The target was the copper chaperone CopZ from Bacteroidota.

Target sequence: MKRTIYFLVVFILGSSLCLRAQQPKPEWVTIKSANLRCWECKERLDRYLLLEKDNTDNGILQWKINLLQGEIRVQFLPDRTTTGAIKAALNNAGFDADAEKAEPEAYKKLPPVCKRAEDGGGPQKGKPCHIPPVN

Starting binder sequence: QGYTNVEIERLIEKMKLSVAEKRELVKIKSPDDPEMKAFQKKYGVTFSKKDFRNFINLLRYQLRKAEAAA

Computed backbone of the complex, before any changes:
Amino acid sequence: MKRTIYFLVVFILGSSLCLRAQQPKPEWVTIKSANLRCWECKERLDRYLLLEKDNTDNGILQWKINLLQGEIRVQFLPDRTTTGAIKAALNNAGFDADAEKAEPEAYKKLPPVCKRAEDGGGPQKGKPCHIPPVN
Amino acid sequence: QGYTNVEIERLIEKMKLSVAEKRELVKIKSPDDPEMKAFQKKYGVTFSKKDFRNFINLLRYQLRKAEAAA
Repeated sequence: MKRTIYFLVVFILGSSLCLRAQQPKPEWVTIKSANLRCWECKERLDRYLLLEKDNTDNGILQWKINLLQGEIRVQFLPDRTTTGAIKAALNNAGFDADAEKAEPEAYKKLPPVCKRAEDGGGPQKGKPCHIPPVN
Repeated sequence: QGYTNVEIERLIEKMKLSVAEKRELVKIKSPDDPEMKAFQKKYGVTFSKKDFRNFINLLRYQLRKAEAAA
């Protein structure tokens, strides 16, 4: 009786391990963002994406921002999210995502340095902005 | 339990929402709003707070794309 119950419990636990082994391989997407050029913009986007990850379980695992190129590389689980949804998150944070323009109300709330170049944002001649400010 | 963003995208695609319907939906602030509860019943879905946020975020994105194309 107790030995039979023990075998059933061990079998159930073993089955759970097999289910975890079927998780799909994470993928990377690279997204260009015309207004993701300055350190303050990175800090803002990092905070937004961390809150989205924590609040929505949205399949984003990590991201790497390149302010010199105006790029973000996002690692994601393709059975949980899509590149379209990742671009939507960027747009809702106020950032352009490839050809897709940011949501206007979110964009308006960005600091001036995080606006598009045509709106006076980004690095200025002789004044790089991709480096953390000196304390 | 909840919907993935993959599942939410597929749901929105199947719903065939008009631009006008999307405009009204993105104004809703809470999954507890009577209009959102009626919407969920109409389509046979149950959204958590996370699902609601993801659904509205995707709708807002799609609405903007549709309006820019017009």

Every structure here was computed, and every binding outcome was inferred from those models rather than measured.

The first design, T4->K in the binder's N-terminal loop, was predicted to bind worse than the starting sequence, which remained the template for further changes. Threonine had rested against target R80, whereas lysine formed a salt bridge with target D57. Binder R64 also lost touch with target A102 and E103, and the new charge pair apparently did not cover these losses.

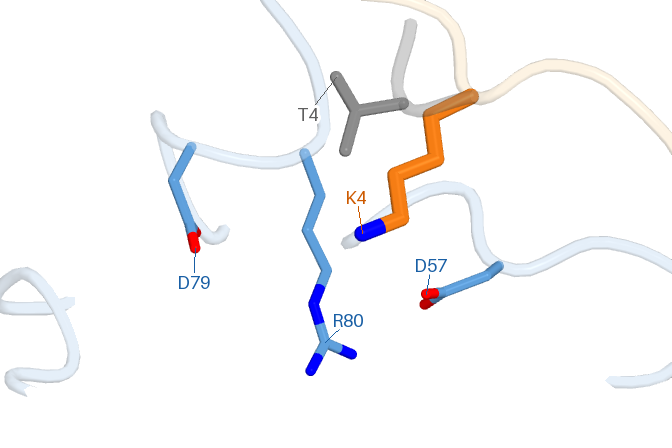
T4->K near target D57, D79 and R80, with the old side chain gray, the new one orange and target residues blue. Only one of the repeated predictions is pictured each time, with dashes for its possible hydrogen bonds; only those that persist from model to model count as bonds in the text.

E9->L, in the binder's first helix, was predicted to be tolerated without any gain, and was not kept. Leucine still lay against target T82 but could not make the glutamate's hydrogen bond to it. That bond may have been worth little, or a new salt bridge between binder R64 and target E103 may have compensated.

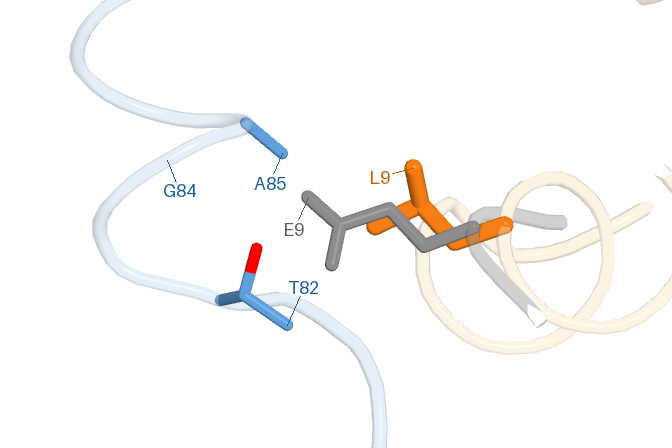
E9->L beside target T82, G84 and A85.

With K41->E in the third helix, the design was predicted to bind about as well as the template, which stayed in place. Neither side chain made lasting contact with the target, probably explaining why a full charge reversal mattered so little.

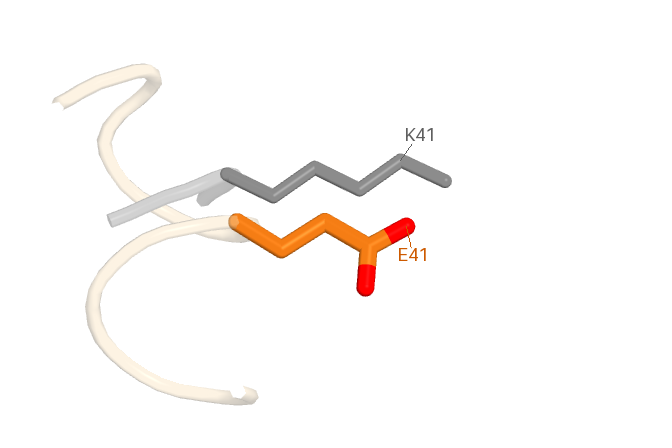
K41->E, with no target residue near enough to be drawn.

N5->T, in the first helix, was predicted to be damaging. Asparagine had hydrogen-bonded to target T81 and touched both T81 and A85. Threonine preserved the main-chain hydrogen bond to target R80 and still leaned on T81, but the bond to T81 and the contact with A85 were gone. Its short, branched side chain seemed to lack the reach.

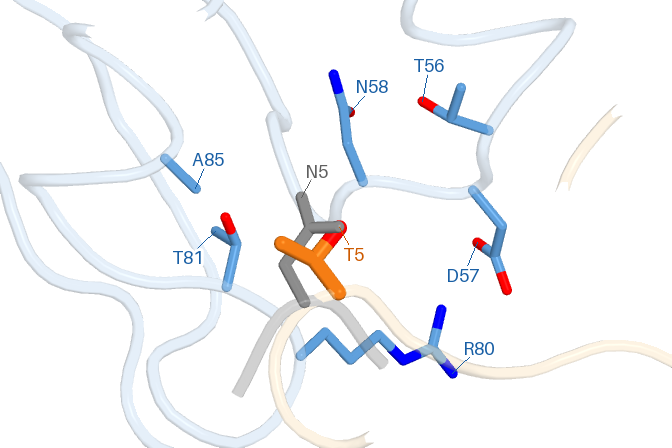
N5->T among target N58, R80, T81 and A85.

The design carrying Y61->H in the fourth helix was predicted to bind worse. Tyrosine had spread across target K87, A88, N91 and E100. Histidine touched target G84, A88 and E100 and hydrogen-bonded to E100, but gave up K87 and N91, while binder R64 came away from target A102, E103 and P104. Coverage by the larger ring appeared to count for more than the added bond.

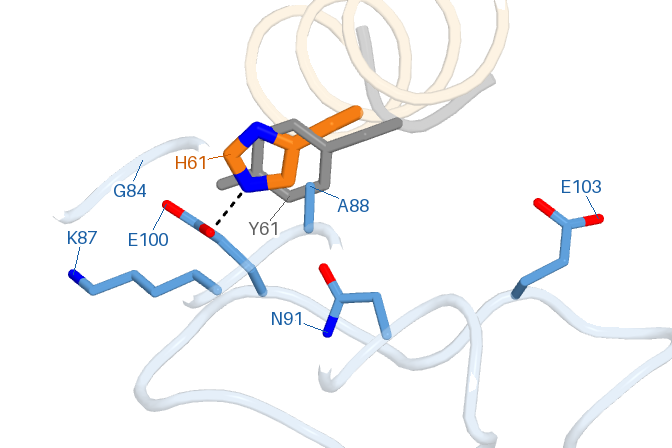
Y61->H against target G84, K87, A88, N91 and E100.

N5->M was predicted to be advantageous, and this design became the template. Methionine kept the main-chain bond to target R80 and the contacts with T81 and A85, although it made no hydrogen bond to T81. Threonine had lacked that bond too, so the likely difference was a long, nonpolar side chain that could still reach A85. Elsewhere, binder R64 traded its bond to the backbone of target A102 for a salt bridge with E103.

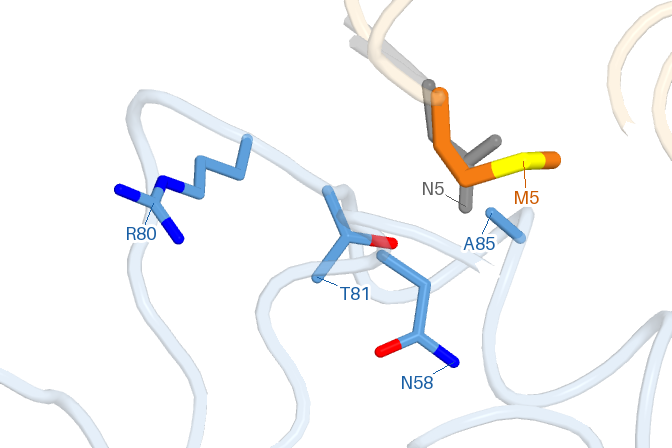
N5->M beside target N58, R80, T81 and A85.

The next design combined V6->A/S30->G/N57->Y and was predicted to bind far worse. It could not be placed reliably on the target, so only the old contacts offered clues. Binder V6 had sat against target R80 and T81, pairing its backbone with that of R80; binder N57 had engaged target N92; and S30, in a binder loop, had no persistent partner. Trimming the valine or introducing a bulky ring could each have been responsible.

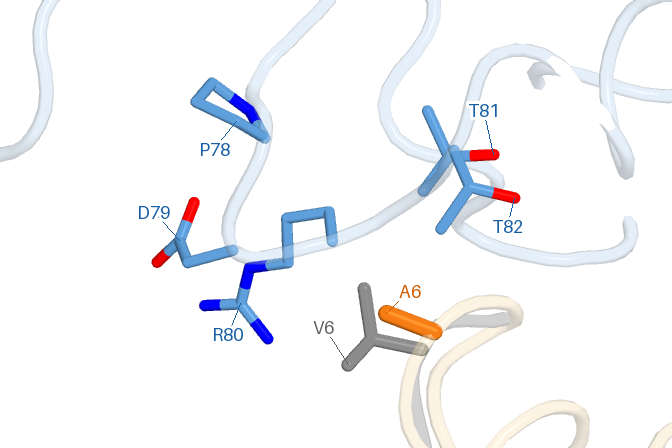
V6->A near target P78, D79, R80, T81 and T82.

E9->Q/L58->R/K65->M was predicted to be severely damaging, and gave no dependable model of the complex. In the template, binder E9 had hydrogen-bonded to target T82, while on the fourth helix L58 grazed target A85 and A88 and binder K65 lay against target E100. Pushing a large, charged arginine toward those alanines was a plausible cause, though it was not tested alone.

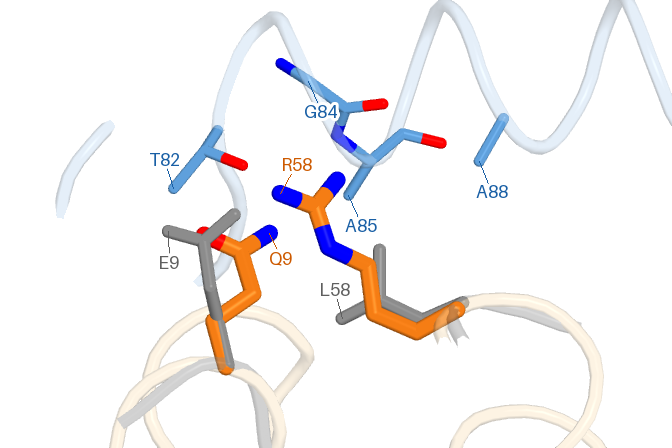
E9->Q/L58->R laid onto the template's pose, near target T82, G84, A85 and A88.

Worse binding was predicted for N57->D in the fourth helix. Asparagine had nestled against target N92 and made a backbone hydrogen bond with it. Aspartate still hydrogen-bonded to N92 but no longer packed against it. Since the side chains are almost the same shape, the new negative charge was the likely problem, perhaps because target E52 lay nearby.

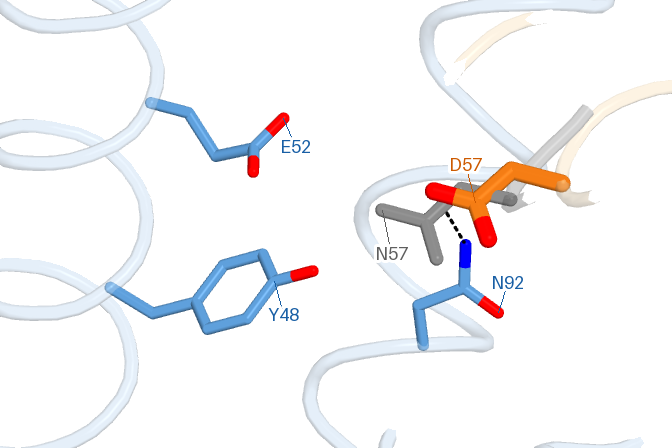
N57->D with target Y48, E52 and N92.

At the same position, N57->M was predicted to bind far better, and it joined M5 in the template. Methionine gave up the backbone hydrogen bond but stretched across target A88, A89 and N92. Binder L58 also settled onto target A85, although binder Y61 slipped off target N91. The alanines offer a small nonpolar patch, which a flexible hydrophobic side chain presumably covered better than asparagine or aspartate could.

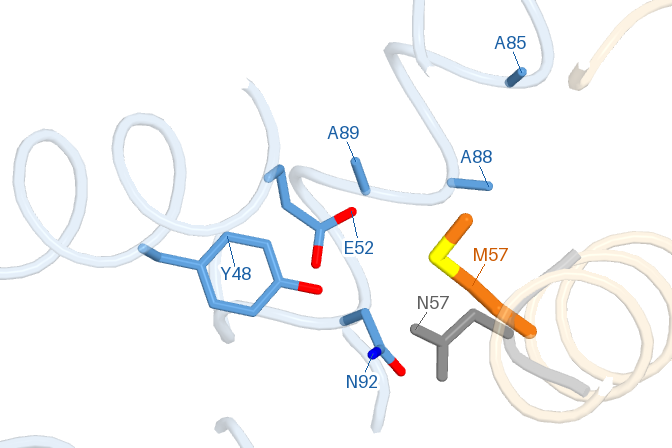
N57->M near target A85, A88, A89 and N92.

R60->E/Y61->N/R64->N, all along the fourth helix, was predicted to be strongly damaging. Binder position 60 was marginal either way, brushing target E103 before and N92 afterward. Binder N61 touched target A88 and hydrogen-bonded to N91, but lost the tyrosine's hold on G84, K87 and E100. Binder N64 still met target E103, without the arginine's salt bridge to it or its hydrogen bonds to N91 and the K101 backbone. The shorter side chains at 61 and 64 probably cost most, but their shares could not be separated.

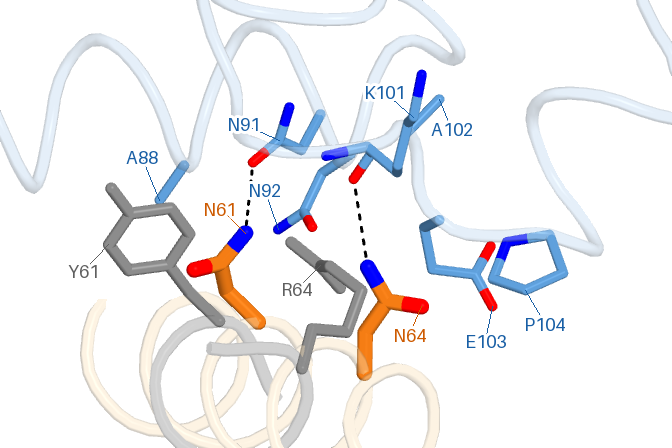
Y61->N/R64->N facing target A88, N91, K101 and E103.

Back in the N-terminal loop, T4->E was predicted to bind much worse. Glutamate stayed against target R80 and even added a salt bridge to it, while binder R64 lost contact with target E103. These contacts did not explain so large a drop. With target D57 and D79 near R80, either charge at position 4 may meet some repulsion, which would fit the lysine result too.

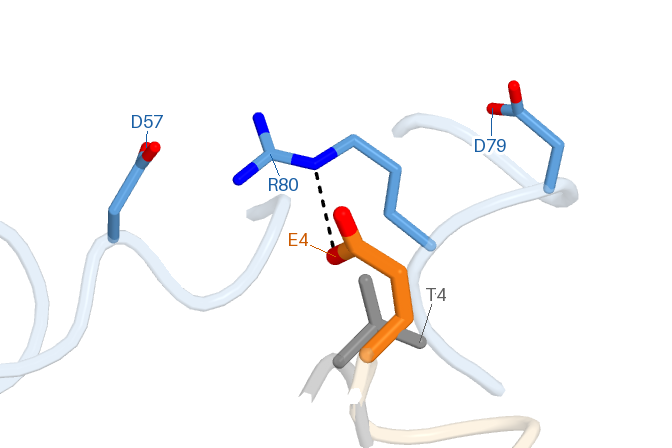
T4->E beside target D57, D79 and R80.

The design with L25->I/F39->L/R60->G was predicted to bind better, and all three changes passed into the template. Binder positions 25 and 39, in the second and third helices, had no stable target contact before or after, and glycine removed only the arginine's glancing contact with target E103. Binder Y61 regained target N91, as binder R64 lost its bonds to N91 and K101. The contacts gave no clear reason for the gain, and no single change could be credited.

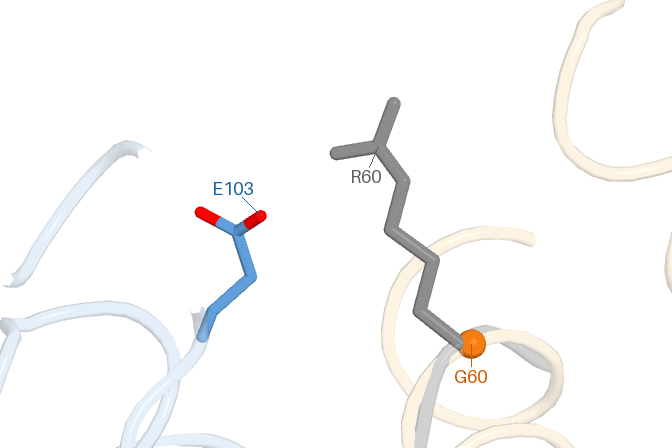
R60->G near target E103.

For V6->R/Y61->H/K65->D, the prediction was far worse binding, with no trustworthy placement on the target. Binder V6 had fitted against target R80 and T81, and binder Y61 and K65 had both touched target E100, so both ends of the interface were altered together. Histidine had already been unfavorable alone, and aspartate may have added repulsion from E100.

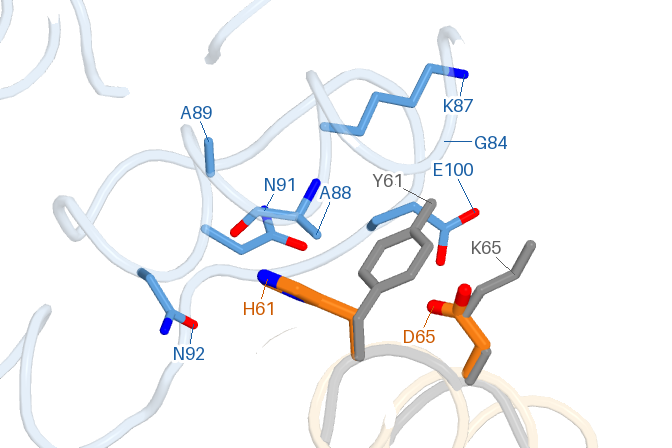
Y61->H/K65->D overlaid on the template's pose, with target K87, A88, N91 and E100.

T4->K/V6->K/K50->T was predicted to be highly damaging. Binder K4 remained against target R80, and binder K6 kept the main-chain pairing with R80, extended along target D79 to T82 and hydrogen-bonded to the P78 backbone. In the fourth helix, position 50 shifted from target N55 to T56. Nothing in these contacts accounted for the loss, although T4->K had fared poorly alone, and partly burying a lysine in place of valine may have been costly.

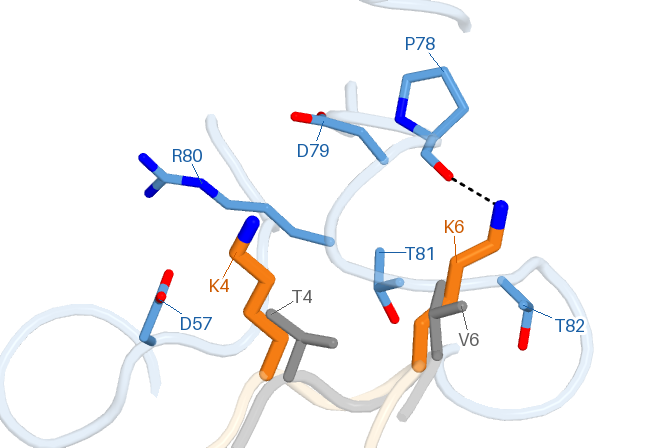
T4->K/V6->K along target P78, D79, R80, T81 and T82.

The single change R64->L was predicted to make binding far worse, and left the binder's position uncertain. In the template, this fourth-helix arginine had simply rested on target E103, a modest contact for such a large effect. Its positive charge may have complemented that acidic part of the target in a way leucine could not.

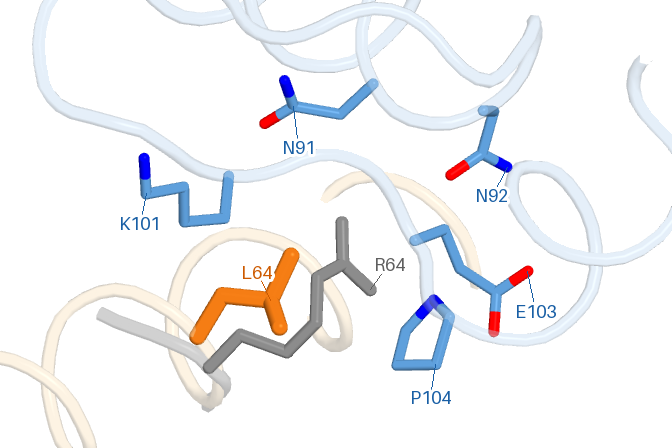
R64->L laid onto the template's pose, near target N91, K101, E103 and P104.

V19->I/E35->K/Y61->R was predicted to bind much worse, and no reliable arrangement of the complex emerged. Binder V19 and E35, in the second and third helices, had been outside the interface, whereas Y61 had covered target G84, K87, A88, N91 and E100. Removing that ring and putting a positive charge near target K87 was the likeliest cause, though the other changes could have contributed.

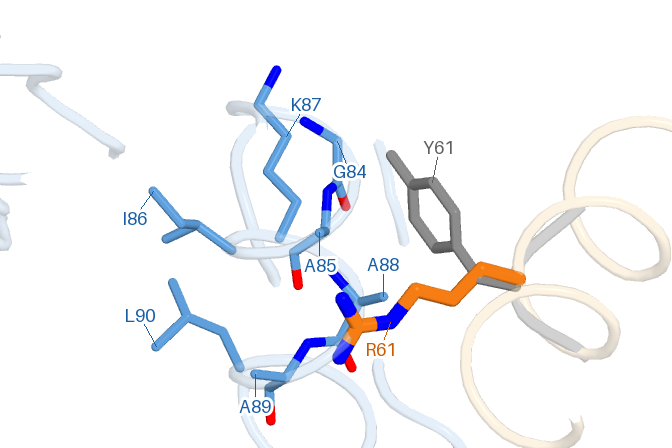
Y61->R overlaid on the template's pose, beside target G84, A85, K87 and A88.

The best design overall carried N5->M/L25->I/F39->L/N57->M/R60->G. It had a confidently modelled interface and was predicted to bind far better than the starting sequence.

Final binder sequence: QGYTMVEIERLIEKMKLSVAEKREIVKIKSPDDPEMKALQKKYGVTFSKKDFRNFIMLLGYQLRKAEAAA

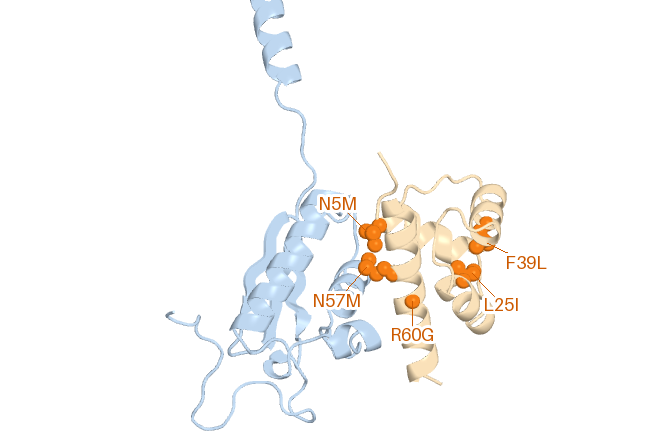
The whole final complex, with the target pale blue, the binder pale orange and side chains that differ from the start as orange spheres.

Taken together, the predictions favored a binder that held the target's R80 to T82 loop with its N-terminal end and covered the adjoining alanine-rich helix with uncharged side chains. Methionine at binder position 57, over target A88, A89 and N92, gave the clearest gain, and methionine at 5, reaching target T81 and A85, also helped. Binder position 61 was best served by tyrosine's broad ring, 64 by arginine beside target E103, and 4 by a small, neutral threonine. The evidence for keeping binder V6, K50, L58 and K65 came only from combined changes, as did that for G60, while positions 9 and 41 tolerated the single changes tried.

The predictions disfavored either charge at binder position 4, threonine at 5, aspartate at 57, a smaller ring at 61 and leucine at 64. An added hydrogen bond or salt bridge was no guarantee of better predicted binding, and the gains that could be traced to a single change came from nonpolar side chains long enough to cover the target's alanines.